# Reading a minibinder's interface with a monooxygenase

The starting design is an 89-residue minibinder that lays its second and third helices against the antibiotic biosynthesis monooxygenase of Siminovitchia fordii.

Target sequence: MYIMIRKMVVTEGNAHKVIEQFSKEGIIEKQDGFIDVTVMKEKARRGEETVVAMIRWESEDHWKNWEKSDAHLAGHRAKKEQPKPDYLLRTEVSMYTVQTIKKAAN

Starting design: GDEEIEKFIKETEKIIEELKKVLEKMKKSGNSDFEKVIKFIKEKFFELLLAIDMIVDPESELYKKLEKVFYKLLDVYFAVKEEREKKKQ

Predicted structure:
């Protein structure tokens, strides 16, 4: 299991815009090896808001295949002429290989 | 660092110019290995996306340079795919 975490810091009042983007029906959830996306909002800070998208893949190779896919590249091409959102201040990306998952006792 | 990314940008720009020459040869050839070229370009996209993701500030000059190179490569990539589709007919 492979996880990509995208941390996005936005101007105050604009977290919902990023949350909506990750909540909408899209293309990524149809890809081989996509497990899910969890969207999290950091609890209140003054002046800035932080949203984290945690995207889970069955393997690193499934993630690489998505990154190189025509669907992903076409999405980037479509954004070429669009202005960047003025509410996005910083973005940080990190990738993780899942070592273990501790499940609830059930 | 910044110097390594600047070198990567310059090297990638040279590769894009070579790919444009390869595309012109493919247009004149009746039998071209499109899949080998497409695979090569996809690996370059992966490298560029990783490099872009290393840059925290999307307003930095380095980020803007990487994006510019990324979009130049996208133009070449889709031109190669277009030529492949023409040859299939």
């Amino acid at each position: 299991m492979y996880i990509m975490i995208r941390k996005m810091v936005v101007t105050e009042g604009n977290a919902h815009k990023v949350i909506e983007q990750f909540s909408k029906e899209g293309i990524i959830e149809k890809q081989d090896g996509f497990i899910d996306v969890t969207v999290m909002k950091e609890k209140a800070r003054r002046g800035e808001e932080t949203v984290v998208a945690m995207i889970r893949w069955e393997s690193e190779d499934h993630w690489k295949n998505w990154e190189k896919s025509d669907a992903h590249l076409a999405g980037h091409r479509a954004k070429k002429e669009q202005p960047k959102p003025d509410y996005l201040l910083r973005t940080e990306v990190s990738m993780y290989t899942v070592q273990t998952i501790k499940k609830a006792a059930n | 660092g910044d110097e390594e990314i600047e070198k990567f940008i310059k090297e990638t720009e040279k590769i894009i110019e070579e790919l444009k020459k390869v595309l012109e040869k493919m247009k004149k050839s009746g039998n071209s290995d499109f899949e080998k070229v497409i695979k090569f370009i996809k690996e370059k996209f992966f490298e560029l996306l990783l490099a872009i993701d290393m840059i925290v500030d999307p307003e930095s000059e380095l980020y803007k340079k990487l994006e510019k190179v990324f979009y130049k490569l996208l133009d070449v990539y889709f031109a190669v795919k277009e030529e492949r589709e023409k040859k299939k007919q």

All structures and outcomes here are computed, and none is measured in a laboratory.

The binder's Phe46 and Leu50 rest against target Trp63, while its Phe70, Leu74 and Phe78 cover the helical stretch from target Leu73 to Arg77. Salt bridges surround these contacts, and the backbone of binder Val56, in a loop, hydrogen-bonds to a target strand at Thr91. Each round makes replacements in the best design so far and is compared with it.

## Round 1: F70W+D75T

Is F70W+D75T predicted to disrupt association with the target? Yes, severely. In the binder's third helix, Phe70 lies against target Leu73 and His76, and Asp75 pairs with target Lys80. The variant cannot be placed reliably, so crowding by tryptophan and loss of the charge pair are only possible explanations.

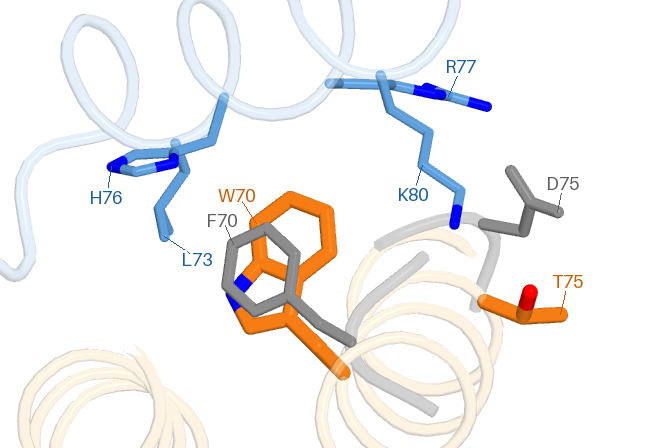
F70W+D75T is shown near target Leu73, His76, Arg77 and Lys80, with old side chains gray, new ones orange and target residues blue. The close-ups each come from a single predicted structure, whose polar contacts are dashed; the text counts only contacts that most of the models share.

## Round 2: Y77L+F78L

How would you summarise the consequence of Y77L+F78L? Predicted binding is reduced. Binder residue 77 loses its hydrogen bond to target Asp70 and now only grazes Leu73, while residue 78 keeps target Arg77 but loses Ala74. Binder Leu74 and Asp75 also lose contacts, despite gains elsewhere. Two leucines may cover this helix less well than two rings.

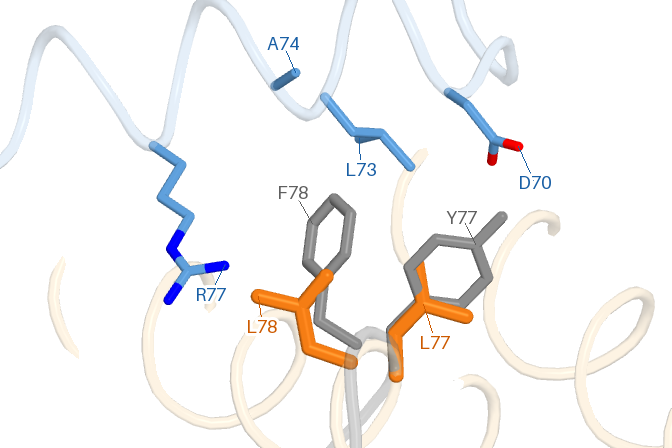
Y77L+F78L is shown with target Asp70, Leu73, Ala74 and Arg77.

## Round 3: F70R+L74E

What is the net effect of F70R+L74E? A large predicted loss of binding. Binder Phe70 and Leu74 both lie against target Leu73 and His76, and Leu74 also reaches Arg77. No dependable arrangement emerges for the variant, plausibly because charges are costly to bury where nonpolar side chains sat.

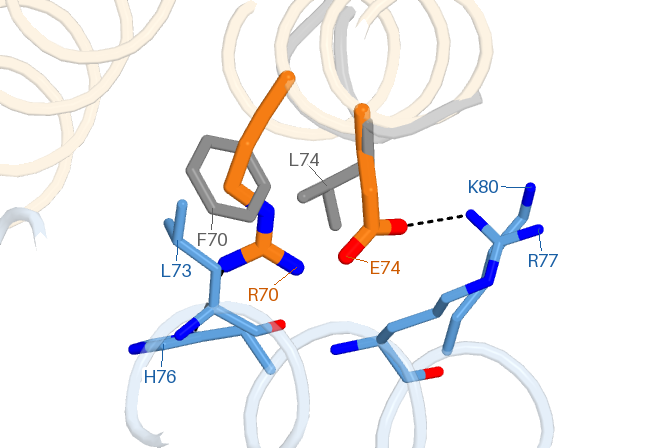
F70R+L74E is shown beside target Leu73, His76, Arg77 and Lys80.

## Round 4: Y77F+K81M

Does Y77F+K81M make the binder stickier? No, it is predicted to be about equally sticky, and is not kept. Binder Phe77 retains the contact with target Leu73, but both the tyrosine's hydrogen bond and binder Lys81's salt bridge to target Asp70 disappear. Those links seem dispensable, though new contacts from binder Lys42 and Glu43 may compensate.

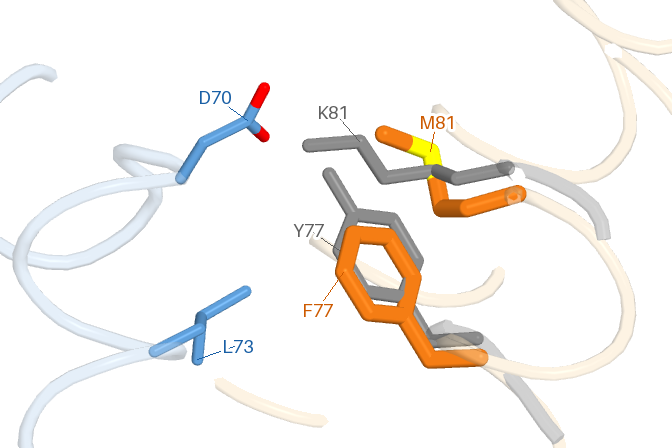
Y77F+K81M is shown with target Asp70 and Leu73.

## Round 5: K42Y+E67Q

Does K42Y+E67Q leave the target bound more firmly? No, far less firmly in the prediction. Binder Lys42, in the second helix, pairs with target Asp70, and binder Glu67, in the third, with target Lys84. Neutral replacements can form neither salt bridge, which may matter, but the modelled complex is too uncertain to tell.

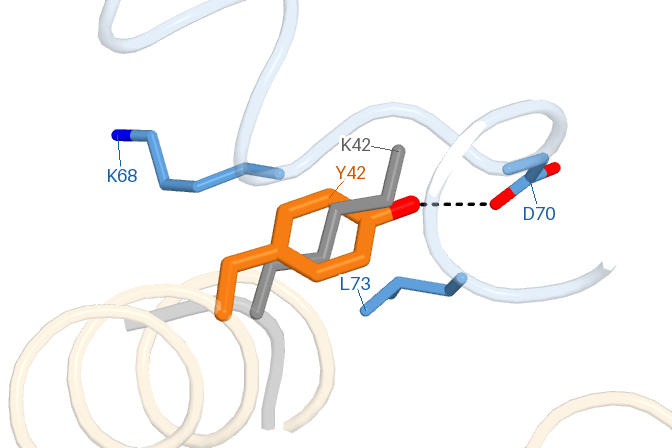
K42Y is shown near target Lys68, Asp70 and Leu73.

## Round 6: L50M+Y77F

Does L50M+Y77F render the binder less effective? No, it is predicted to bind more effectively, and both replacements are carried forward. Binder Met50 meets target Trp63 as leucine did. Binder Phe77 gives up the hydrogen bond to target Asp70 but stays on Leu73, which binder Phe78 now also reaches. Flexible methionine may fit the tryptophan better, although neither replacement is tested alone.

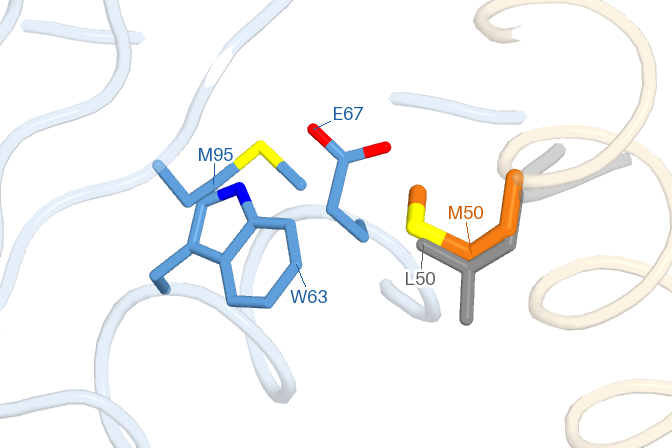
L50M is shown with target Trp63, Glu67 and Met95.

## Round 7: M50F+F78L

Is M50F+F78L expected to disrupt association? Yes, greatly. Binder Met50 rests on target Trp63, and binder Phe78 spans target Leu73, Ala74 and Arg77. The variant has no trustworthy placement. A rigid ring might fit poorly at 50, or leucine might cover too little at 78.

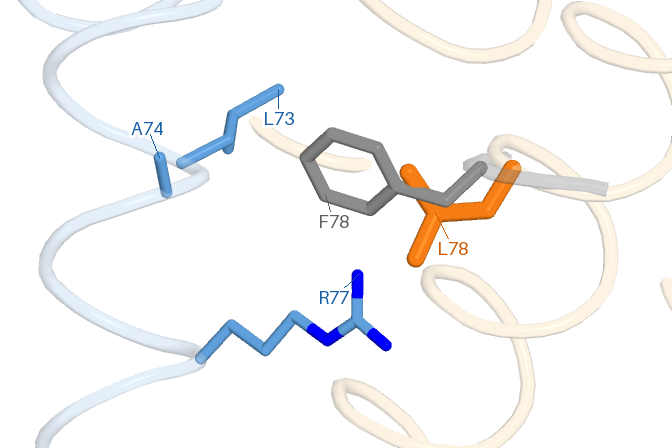
F78L is shown beside target Leu73, Ala74 and Arg77.

## Round 8: K42D+L74Q

What is the binding consequence of K42D+L74Q? Predicted binding is reduced, and the binder sits differently. Its residue 42 trades a salt bridge with target Asp70 for bridges with Lys64 and Lys68. Its residue 74 leaves target Leu73, His76 and Arg77 to hydrogen-bond with Asp70 and the Lys68 backbone. These polar links apparently do not make up for the original fit.

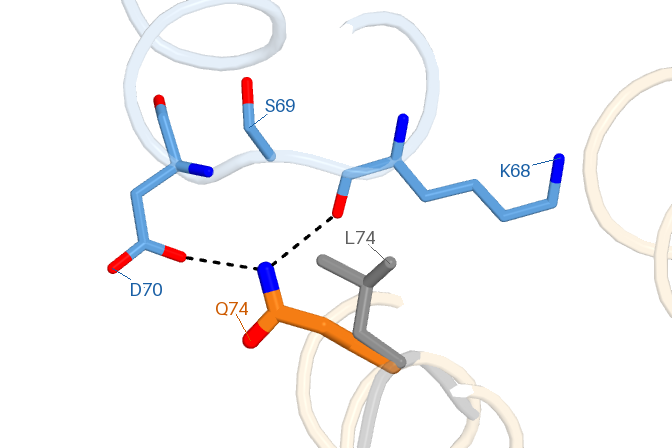
L74Q is shown with target Lys68, Ser69 and Asp70, with the old binder laid onto the new pose.

## Round 9: V56L+Y71L

What net effect does V56L+Y71L have? A large predicted loss of binding. Binder residue 56 keeps its backbone hydrogen bond to target Thr91 but touches Glu92 instead of Arg90. Binder Leu71 meets target Lys80 as tyrosine did. These modest changes do not explain so large a drop.

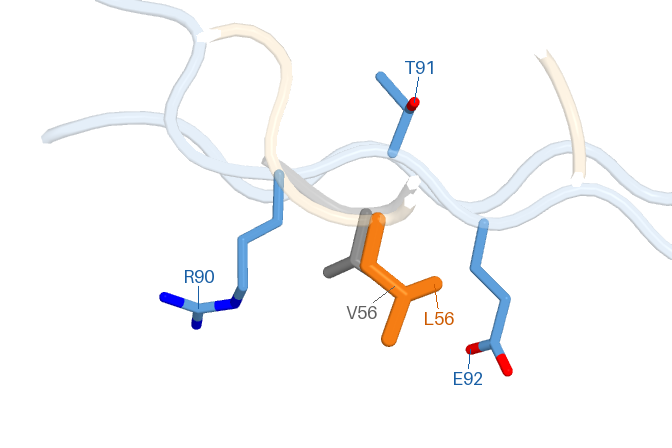
V56L is shown with target Arg90, Thr91 and Glu92.

## Round 10: K42M+L74V

Does K42M+L74V make the binder stickier? No, it is predicted to be much less sticky, with no convincing bound arrangement. Methionine lacks the charge that pairs binder Lys42 with target Asp70. Valine, shorter than binder Leu74 and less suited to helices, may fall short of target Leu73, His76 and Arg77.

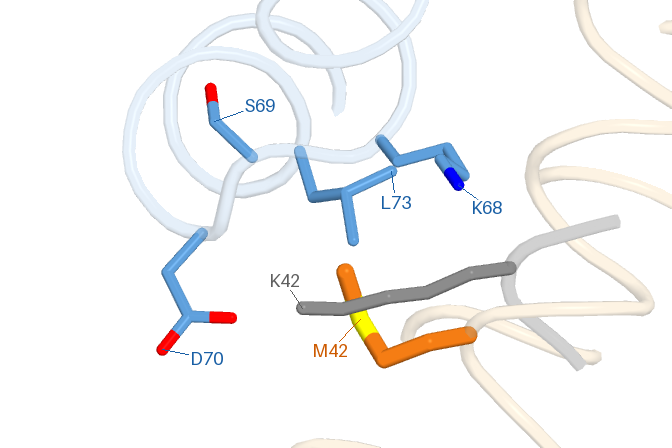
K42M is shown near target Lys68, Ser69, Asp70 and Leu73.

## Round 11: V56S+K64N

Does V56S+K64N leave the target held more firmly? Yes, more firmly in the prediction, and both replacements are kept. Binder Ser56 loses the contact with target Arg90 but preserves the backbone bond to Thr91. In the third helix, binder Lys64 only brushed target Lys84, whereas Asn64 hydrogen-bonds to it. Exchanging a like charge for a hydrogen-bond acceptor plausibly helps, though serine may contribute too.

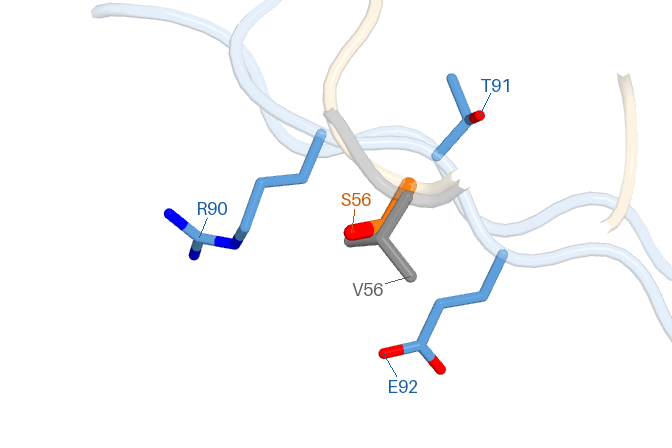
V56S is shown with target Arg90, Thr91 and Glu92.

## Round 12: E59R+Y71N

Does E59R+Y71N render the binder less effective? No, predicted binding is more effective, and both replacements join the best design so far. The binder's loop residue Glu59 scarcely reached target Lys84, and Arg59 makes no consistent contact. Binder Asn71 lies against target Lys80, as tyrosine did. The contacts leave this gain unexplained.

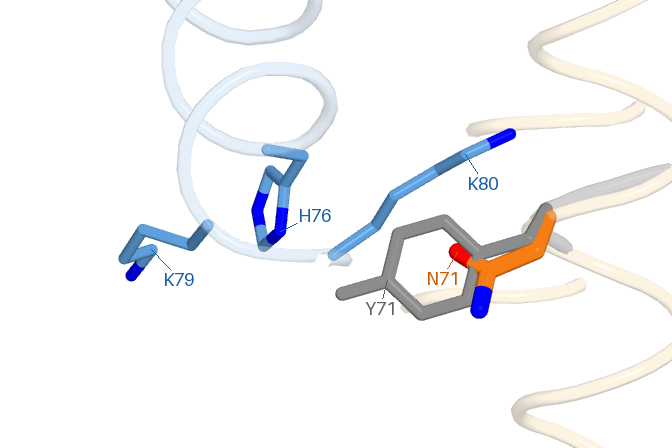
Y71N is shown beside target His76, Lys79 and Lys80.

## Round 13: E43Y+F45W

Is E43Y+F45W predicted to disrupt association? Yes, association is weakened. In the binder's second helix, Glu43 pairs with target Lys68, while Tyr43 finds no lasting partner. Binder Trp45 keeps phenylalanine's contact with target Leu73 and adds His76 and a hydrogen bond to the Glu67 backbone. The lost salt bridge may outweigh these additions.

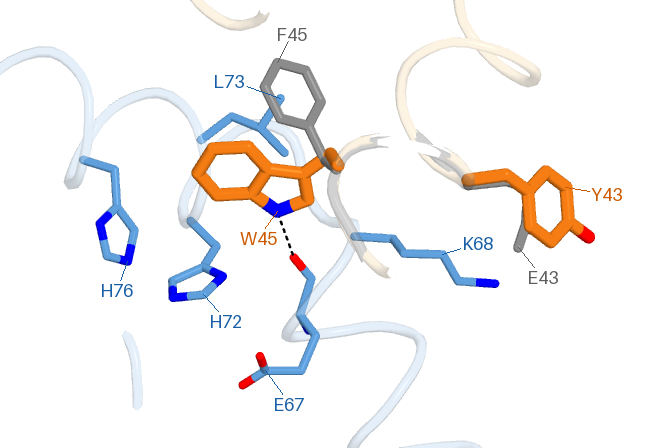
E43Y+F45W is shown with target Glu67, Lys68, His72, Leu73 and His76.

## Round 14: L49K+F78L

How would you sum up L49K+F78L? Predicted binding is greatly reduced. Binder Leu49 only skims target Glu67, His72 and His76. Lysine there pairs with Glu67 but brings positive charge close to target Arg6. Binder residue 78 loses target Leu73 and Ala74, and binder Leu74 loses target His76. Repulsion and thinner packing may both contribute.

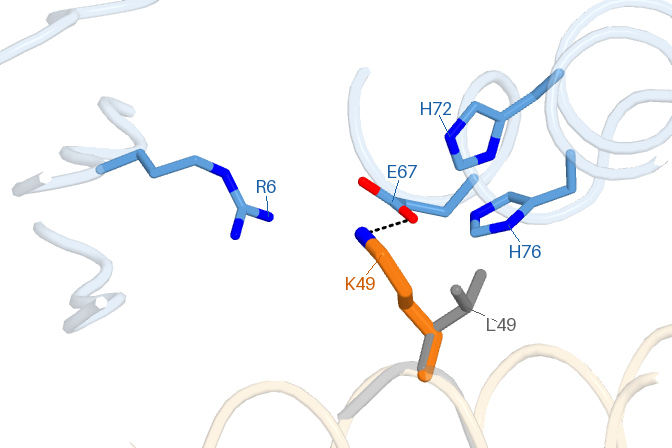
L49K is shown near target Arg6, Glu67, His72 and His76.

## Round 15: R59Y+F77W

What is the net effect of R59Y+F77W? A predicted loss of binding. Unlike arginine, binder Tyr59 engages the target, resting on Lys84 and hydrogen-bonding to the backbone of Pro85 and Leu88. Binder Trp77 adds target Asp70 to the Leu73 contact, but binder Phe78 loses target Ala74. Tryptophan may displace its neighbor, though the contacts give no clear explanation.

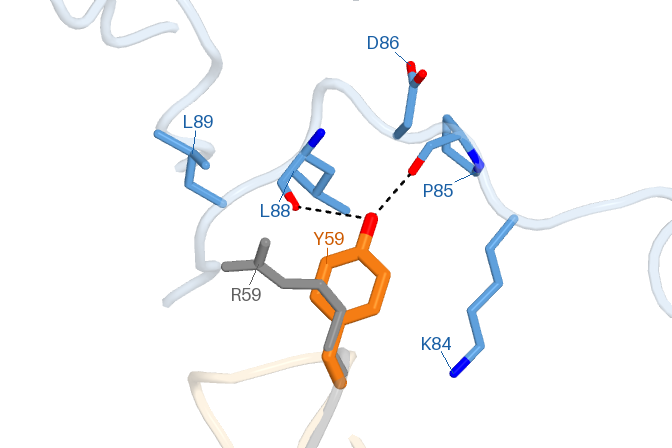
R59Y is shown with target Lys84, Pro85, Asp86, Leu88 and Leu89.

## Round 16: L49W+E67D

Does L49W+E67D make the binder stickier? No, it is expected to be far less sticky. Binder Trp49 presses against target His72 and His76, which leucine hardly reached, and binder Asp67 retains the salt bridge to target Lys84. However, binder Met50 loses target Trp63, suggesting that the bulky ring may push its neighbor away.

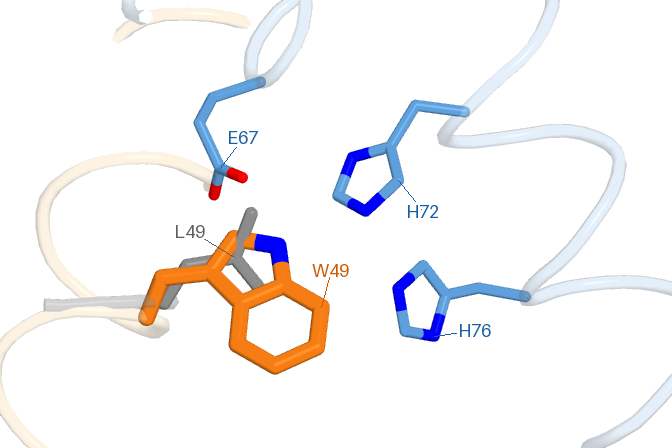
L49W is shown beside target Glu67, His72 and His76.

## Round 17: F77E+F78R

Does F77E+F78R leave the target bound more firmly? No, much less firmly in the prediction. Both binder rings covered target Leu73, with Phe78 also on Ala74 and Arg77. Now binder Glu77 sits near target Asp70 and binder Arg78 near target Arg77, while binder Leu74 loses target His76. Trading nonpolar contact for two like-charge pairings probably explains the drop.

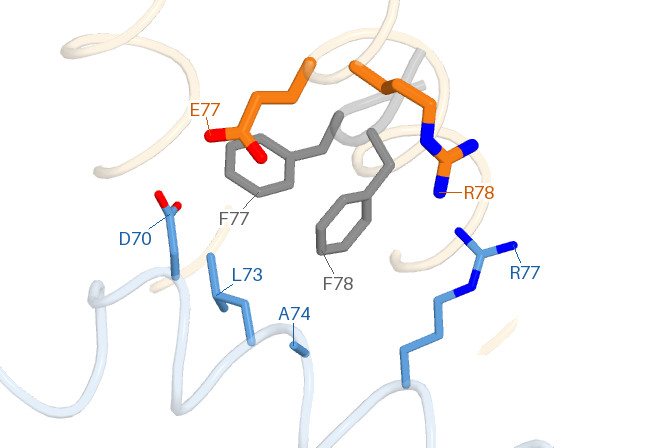
F77E+F78R is shown with target Asp70, Leu73, Ala74 and Arg77.

## What this target wants

The best design overall comes from round 12 and carries L50M+V56S+E59R+K64N+Y71N+Y77F. It is predicted to bind far better than the starting design, with a confidently modelled interface.

Final design: GDEEIEKFIKETEKIIEELKKVLEKMKKSGNSDFEKVIKFIKEKFFELLMAIDMISDPRSELYNKLEKVFNKLLDVFFAVKEEREKKKQ

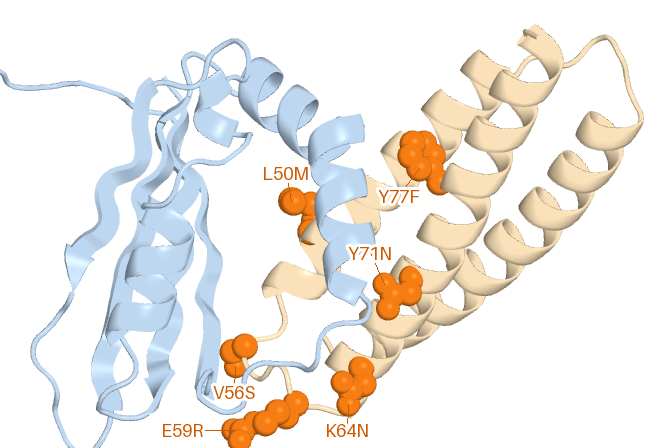
The final complex is shown with the target pale blue, the binder pale orange and side chains that differ from the start as orange spheres.

Because replacements come in pairs, preferences at single positions are inferences. The predictions favor a nonpolar core, with binder Phe46 and Met50 on target Trp63, and binder Phe45, Phe70, Leu74, Phe77 and Phe78 along target Leu73 to Arg77.

Around that core they favor complementary charges: binder Lys42 with target Asp70, Glu43 with target Lys68, Asp53 with target Arg6, Glu67 with target Lys84, and Asp75 with target Lys80. Binder Lys81's bridge to target Asp70 seems less essential. Small polar residues suit binder positions 56, 64 and 71, with Ser56 keeping the backbone bond to target Thr91 and Asn64 accepting a hydrogen bond from target Lys84.

On the binder, the predictions argue against charges in the core, smaller side chains at 74 or 78, loss of the lysine at 42, and tryptophan at 45, 49, 70 or 77, even where it adds contacts.